Side-chain swaps in a nanobody directed at a bacterial YgjP-like metallopeptidase domain

The binder covers a largely helical surface of the target, a bacterial YgjP-like metallopeptidase domain-containing protein, where acidic side chains lie beside a hydrophobic patch. All structures and binding effects described here are computed, and none comes from a laboratory measurement.

Target sequence: MAWALRLRVNPKIIRVQEMRRKWGSCSSSGIVTLALDLMEQDDSFQDYVIVHELLHLRFPTHGKMFKALMTAHVPGWRKHDINR

Starting nanobody: EVQLVESGGGLVQTGDSLRLSCAASGSNVNIERPAWFRQAPGKQRELVARVFVLGIEVYADFAKVRFTISRDTAKQTVYLQMSSLRPEDTAVYYCAVRHRGREYWGQGTQVTVSS

A model of the two together, with the target as the first chain:
């Protein structure tokens, strides 16, 4: 996947299912889960959730590199919250 | 302002492959977040696949092994390659794109899979 190379990430699976507490999650085993109703949200918020979870495949915490990549791909991302 | 025309549907047999196309046209068209949805008789419309930011592809569980979404930006065309088709895949298939925050839909193309 070209996007996986650009982010230098390798998820095992990206899936969509009902989620009550978060808009997305990333497991240590490489499973990225997105909330089913994320599909009904604004484009910028969708971008935030998707990129946020994919970057956690490489960066478990919100360190400098995580923040730099978030800023590059999702300008203005800090106004969003992954929690419901 | 954005028009979508699906093609490639039809009657096929279980196990066949089929490629759906969706041509986008209009002033200053830029295909964003292309998607395929489907609706079987008596059921709600459901996501098949959507491309998100950075080209990230997300599939419904029933589609992730057998179906592939793709696009040709030069032709402004979205595709759905379907393989190992089953009678349960019988539905009207709709393409959708977003443009300037609005979602545009095609008229749909019928796919019928017989035993």
């Amino acid at each position: 996947m070209a996007w996986a190379l650009r982010l230098r990430v390798n998820p095992k699976i990206i899936r969509v299912q009902e989620m009550r507490r978060k808009w997305g999650s990333c497991s240590s085993s490489g499973i990225v889960t997105l909330a089913l109703d994320l599909m009904e949200q604004d484009d910028s918020f969708q971008d935030y959730v998707i990129v946020h979870e994919l970057l956690h495949l490489r960066f478990p915490t919100h360190g400098k590199m995580f923040k730099a990549l978030m800023t590059a791909h999702v300008p203005g991302w800090r106004k969003h919250d992954i929690n419901r | 302002e954005v028009q979508l025309v699906e093609s490639g549907g039809g009657l096929v047999q279980t196990g066949d492959s089929l490629r759906l196309s969706c041509a986008a046209s209009g002033s200053n068209v830029n295909i964003e977040r292309p998607a395929w949805f489907r609706q079987a008789p008596g059921k709600q419309r459901e996501l098949v696949a959507r491309v998100f930011v950075l080209g990230i592809e997300v599939y419904a569980d029933f589609a992730k092994v057998r179906f592939t979404i793709s696009r040709d930006t030069a032709k402004q065309t979205v595709y759905l390659q379907m393989s190992s088709l089953r009678p349960e895949d019988t539905a009207v298939y709709y393409c959708a794109v977003r443009h300037r925050g609005r979602e545009y839909w095609g008229q749909g193309t019928q796919v019928t899979v017989s035993s």

Residues are numbered sequentially along each chain, without an antibody numbering scheme. Each trial alters the running best, initially the starting nanobody, and is compared with it.

Trial 1 swaps R to G at position 33 in CDR1 and G to K at position 101 in CDR3. The model suggests lower affinity and finds no reliable binding pose. Binder R33 forms salt bridges with target D43 and D47, while G101 only grazes D43. Losing those bridges is a plausible cause, although the two swaps are not separated.

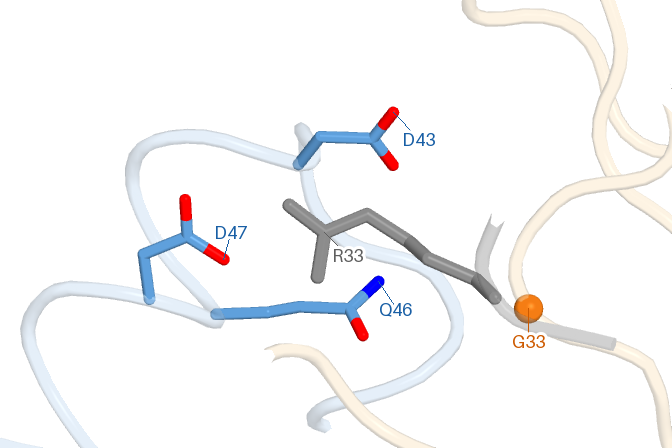
R to G at position 33 near target D43, Q46 and D47, with the old side chain gray, the new one orange and target residues blue. In every panel, a dashed line is a polar contact in that particular model; the discussion ignores those that don't recur across predictions.

Trial 2 swaps G to N at position 101 alone. This variant is predicted to bind more tightly and becomes the running best. The asparagine rests against target D42 and hydrogen bonds to the D43 backbone, and binder R98 gains a hydrogen bond to the backbone of target Q41. A small amide appears to suit this polar edge.

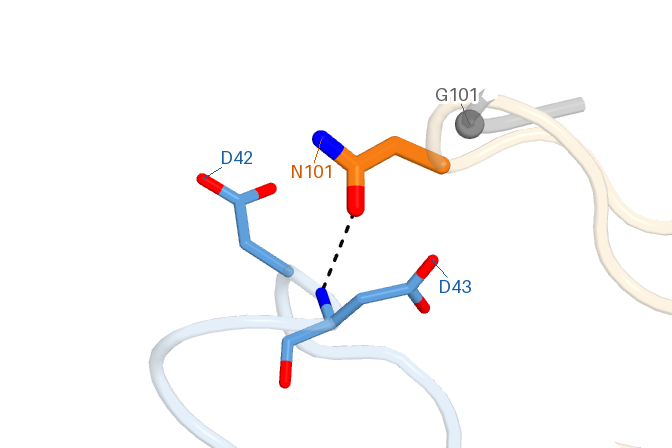
G to N at position 101 near target D42 and D43.

Trial 3 swaps R to E at position 33 and R to L at position 98 in CDR3. The pair is a heavy loser for predicted binding, with no dependable pose. Both arginines pair with target D43, so the swaps remove two positive charges and add a probably repulsive negative one.

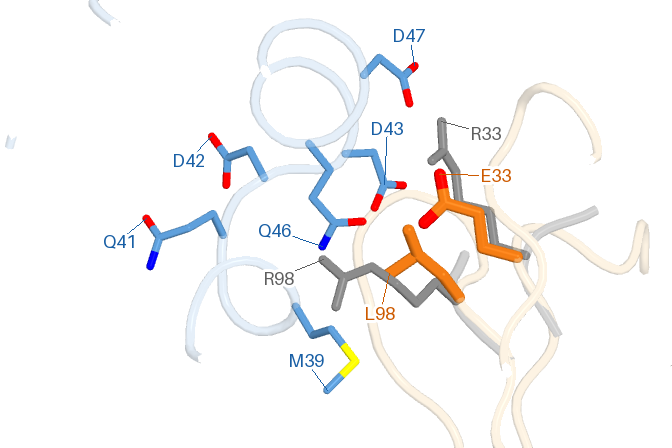
R to E at position 33 and R to L at position 98, overlaid on the earlier pose near target Q41, D43 and D47.

Trial 4 swaps R to G at position 98. The computed effect on binding is strongly unfavorable, and the binder cannot be placed with confidence. Glycine has no side chain to supply the salt bridge to target D43 or reach the Q41 backbone, which suggests that R98 is an anchor.

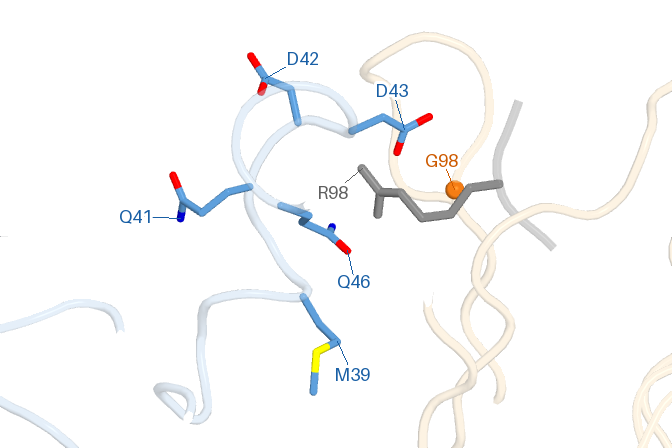
R to G at position 98 near target Q41, D42 and D43.

Trial 5 swaps F to T at position 52 in CDR2. The result is much poorer predicted binding and an uncertain pose. The phenylalanine lies against target M39 and I50, and threonine, smaller and bearing a hydroxyl, may be a poor partner for these nonpolar side chains.

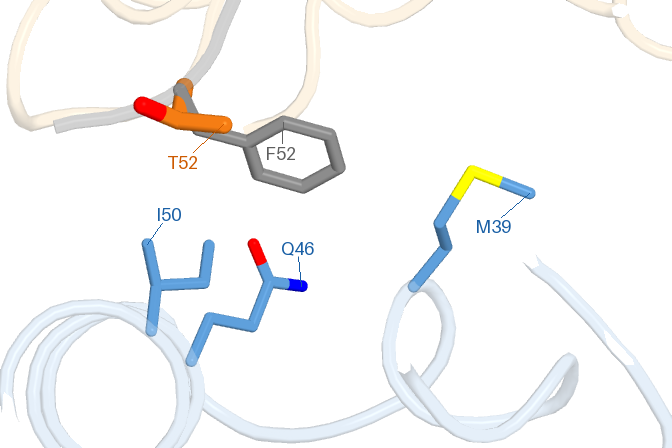
F to T at position 52, overlaid on the earlier pose near target M39, Q46 and I50.

Trial 6 swaps R to M at position 98. The model suggests far lower affinity and settles on no pose. Methionine is long and flexible but uncharged, so reach alone does not seem to replace arginine's bonds to target D43 and Q41.

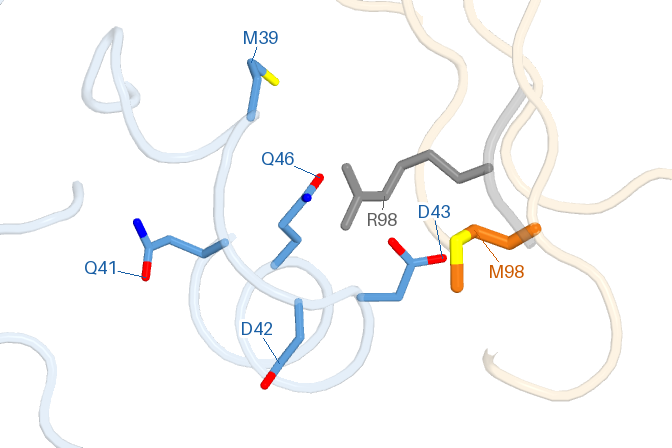
R to M at position 98 near target Q41, D42 and D43.

Trial 7 swaps F to T at position 52 and I to L at position 56, both in CDR2. This variant is expected to bind far less tightly, and its placement is unreliable. Binder I56 touches target L54 in the running best, but the threonine is already damaging alone, so little can be inferred about the leucine.

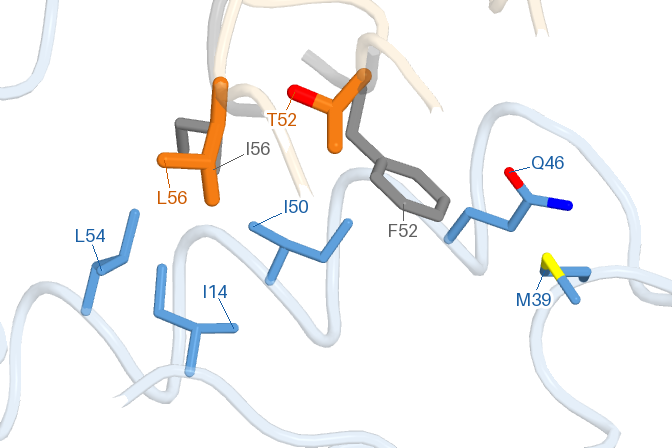
F to T at position 52 and I to L at position 56, overlaid on the earlier pose near target M39, I50 and L54.

Trial 8 swaps R to W at position 98 and N to H at position 101. The pair loses by a wide margin in predicted binding and yields no trustworthy pose. Tryptophan cannot form the salt bridge to target D43, and histidine may disturb the hydrogen bond to that residue's backbone. Their separate costs are unknown.

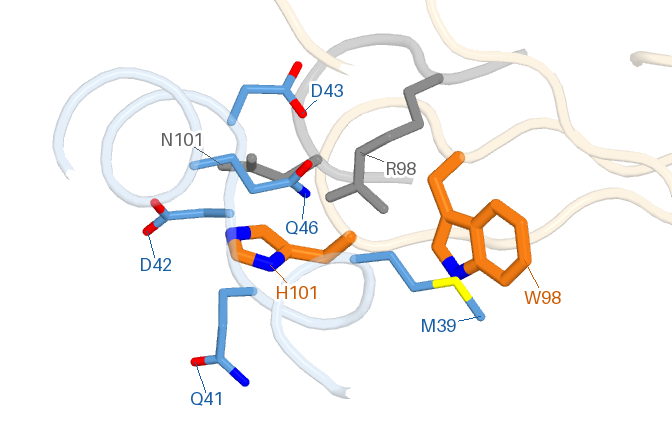
R to W at position 98 and N to H at position 101 near target Q41, D42 and D43.

Trial 9 swaps L to M at position 54 in CDR2 and R to T at position 98. The modelled effect is strongly unfavorable, with the pose unresolved. Binder L54 sits against target L7, but removing R98 could account for the loss whatever the methionine does.

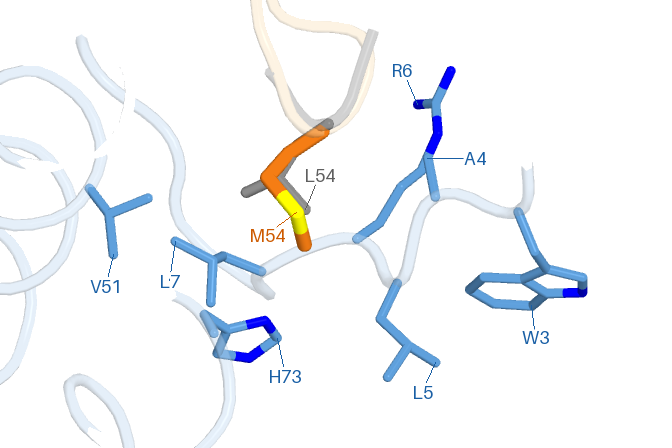
L to M at position 54 near target W3, R6 and L7.

Trial 10 swaps R to K at position 33 and L to V at position 54. The outcome is poorer predicted binding, without a convincing pose. Lysine keeps the charge that pairs with target D43 and D47, while the shorter valine may fall short of target L7. Neither swap can be blamed from this trial alone.

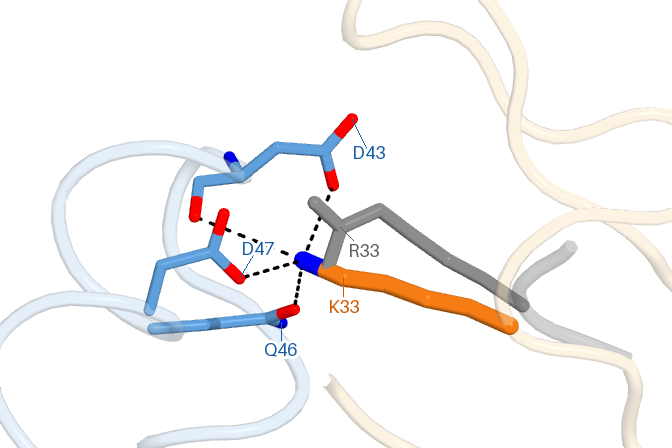
R to K at position 33 near target D43, Q46 and D47.

Trial 11 swaps V to I at position 53 and E to T at position 57, both in CDR2. The model suggests higher affinity, and both swaps enter the running best. Isoleucine keeps valine's contact with target D47 and extends to V51. Threonine brushes target W3 and I14, where glutamate has no stable contact. Added nonpolar contact and the removal of a negative charge could each contribute.

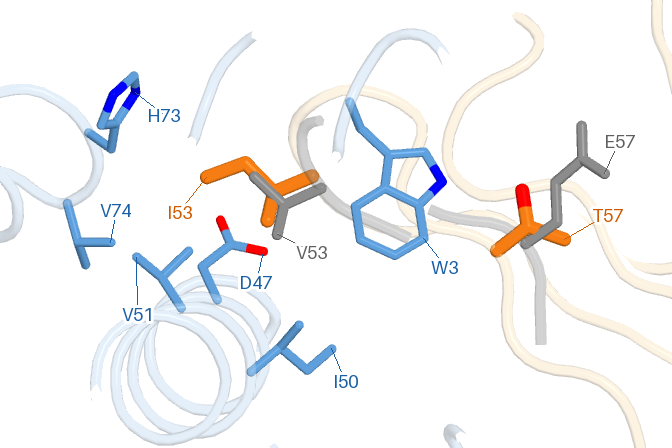
V to I at position 53 and E to T at position 57 near target W3, D47 and V51.

Trial 12 swaps F to V at position 52. This variant is predicted to bind much more tightly and becomes the running best. Valine keeps the contact with target I50 but gives up M39, and binder I56 loses contact with target I50 and L54, so the contacts do not explain the gain. Valine is close to threonine in size, which hints that polarity caused the loss in trial 5, although the surrounding sequence has since changed.

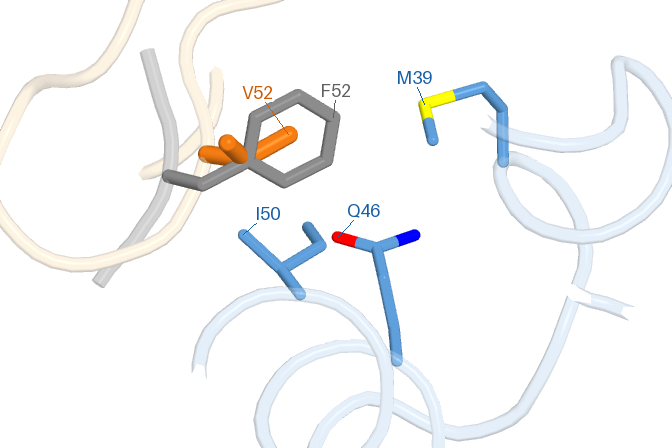
F to V at position 52 near target M39, Q46 and I50.

Trial 13 swaps H to N at position 99 in CDR3. The swap is roughly neutral for predicted binding and is not kept. Neither side chain makes lasting contact with the target.

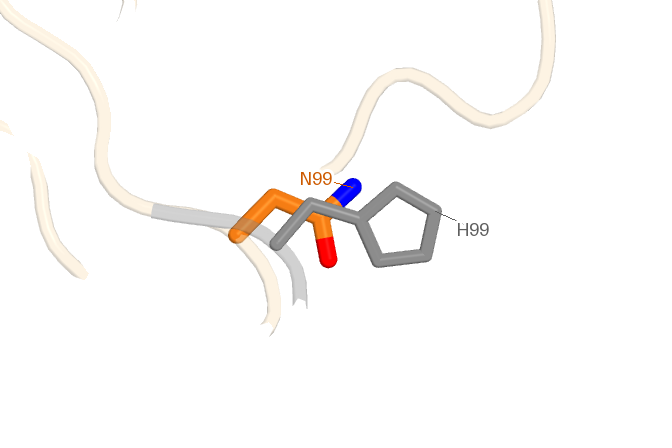
H to N at position 99, with no target residue close enough to be drawn.

Trial 14 swaps I to R at position 56. Its computed effect is strongly unfavorable, and no clear pose emerges. The isoleucine lies against target W3, and a long, charged side chain probably fits this hydrophobic region poorly.

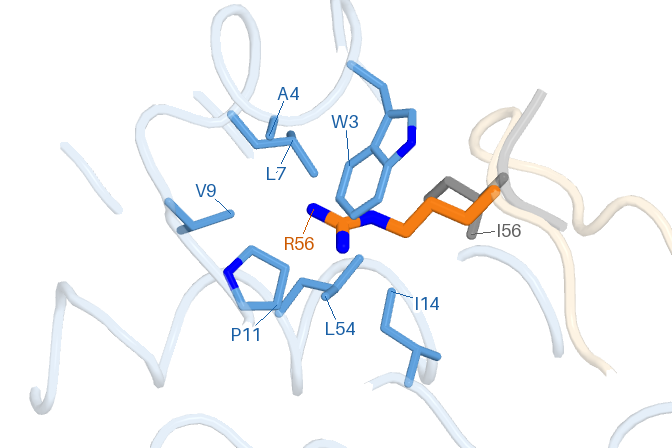
I to R at position 56, overlaid on the earlier pose near target W3, L7, I14 and L54.

Trial 15 swaps R to L at position 33 and Y to W at position 59 in CDR2. The result is much poorer predicted binding and a doubtful pose. Leucine cannot form salt bridges with target D43 and D47. That seems the likelier cause, since binder Y59 only skims target V16, but tryptophan's bulk may also matter.

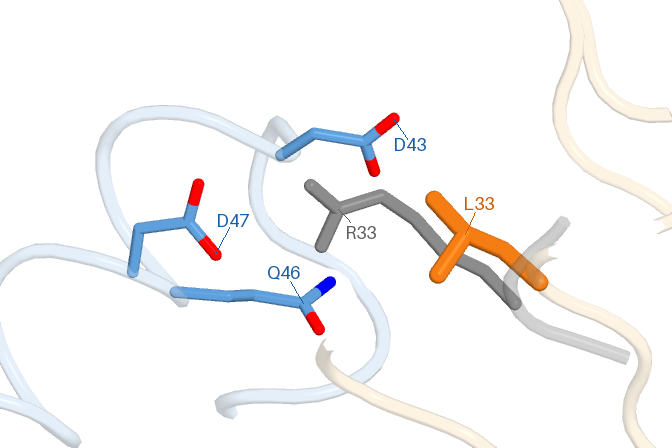
R to L at position 33 near target D43, Q46 and D47.

Trial 16 swaps Y to K at position 59 and R to T at position 98. The model suggests far lower affinity. Lysine, like tyrosine, merely grazes target V16. Threonine loses arginine's salt bridge to target D43 and its hydrogen bonds to the M39 and Q41 backbones. Binder R33 also loses its bridge to D43, and N101 its contacts with target D42 and D43. New contacts with target M39 and E40 evidently do not compensate, and R98 may help hold the network around D43 together.

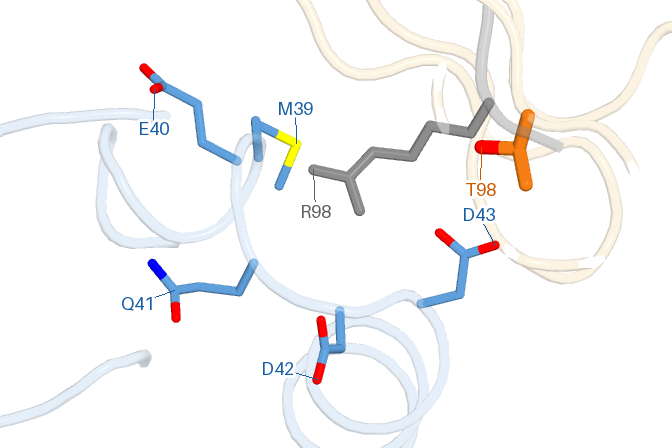
R to T at position 98 near target M39, Q41 and D43.

Trial 17 swaps I to F at position 53. This variant is expected to bind less tightly. The ring keeps contact with target D47 and V51 but loses I50, and binder L54 shifts from target L7 to R6. Despite new contacts with target M39 and E40 elsewhere, the larger side chain seems to unseat CDR2.

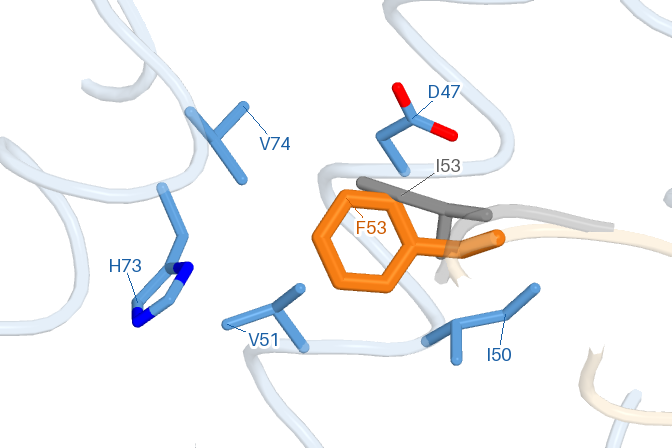
I to F at position 53 near target D47, I50 and V51.

Trial 18 swaps N to T at position 30 and R to K at position 33, both in CDR1. The pair is a winner for predicted binding and enters the running best. Position 30 makes no persistent contact before or after. Lysine keeps both salt bridges and adds a hydrogen bond to target Q46. Binder F37, L47 and V58 gain contacts with target E40, L36 and M39, respectively, while N101 leaves target D42. Credit cannot be divided, but lysine is tolerated here, which points to the valine or the earlier background in trial 10.

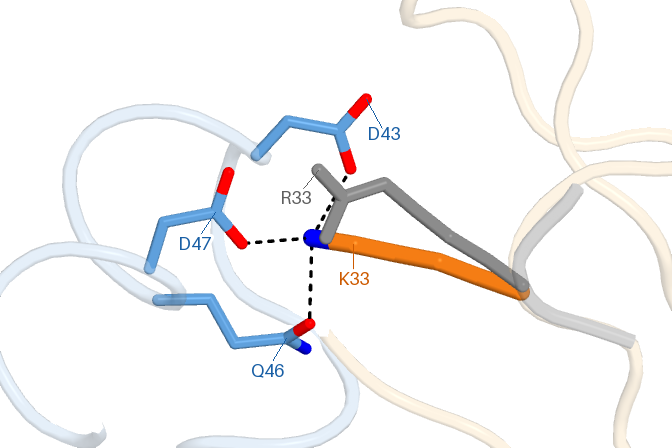
R to K at position 33 near target D43, Q46 and D47.

Trial 19 swaps K to N at position 33 and L to S at position 54. The modelled effect is strongly unfavorable, with no credible pose. Asparagine lacks the charge for target D43 and D47, and serine lacks the nonpolar bulk for target W3 and L7. Either loss could be responsible.

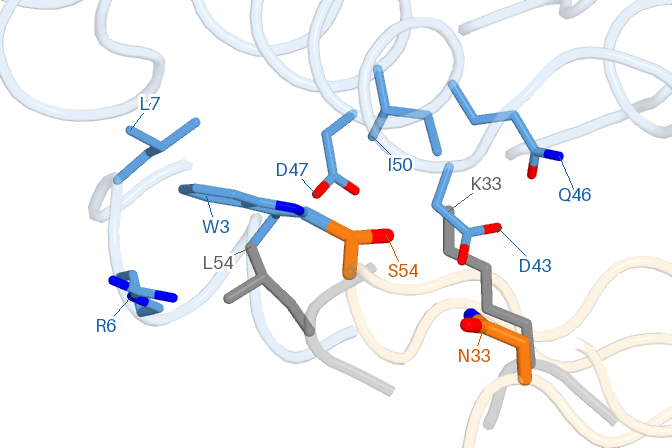
K to N at position 33 and L to S at position 54 near target W3, L7, D43 and D47.

The best design overall comes from trial 18 and carries T30, K33, V52, I53, T57 and N101. It is predicted to bind far better than the starting nanobody, with a confidently modelled interface.

Final nanobody: EVQLVESGGGLVQTGDSLRLSCAASGSNVTIEKPAWFRQAPGKQRELVARVVILGITVYADFAKVRFTISRDTAKQTVYLQMSSLRPEDTAVYYCAVRHRNREYWGQGTQVTVSS

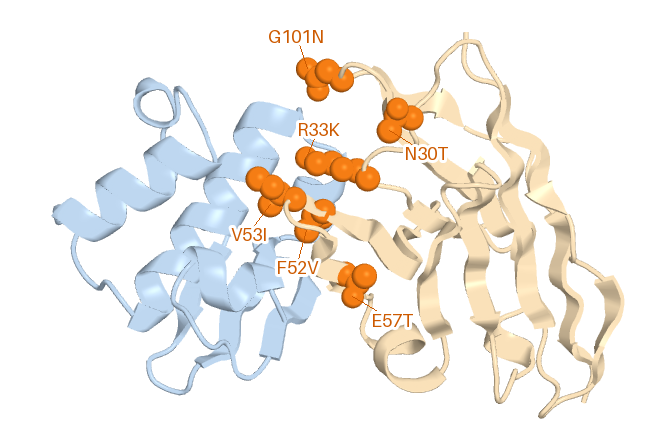
The final complex, with the target pale blue, the binder pale orange and the side chains that differ from the start as orange spheres.

Against the target's acidic patch, the predictions favor arginine at binder position 98, paired with D43 and the nearby backbone, and a positive side chain at 33, paired with D43 and D47. Asparagine at 101 adds a hydrogen bond to the D43 backbone. Every variant lacking either positive charge fares worse, although position 33 is never changed alone.

Against the hydrophobic patch, the predictions favor aliphatic side chains in CDR2: valine at 52 on target I50, isoleucine at 53 on I50 and V51, leucine at 54 on W3 and L7, and isoleucine at 56 on W3. Support for position 54 comes only from paired swaps. The choices to avoid are threonine at 52, phenylalanine at 52 or 53, arginine at 56, and any loss of positive charge facing target D43.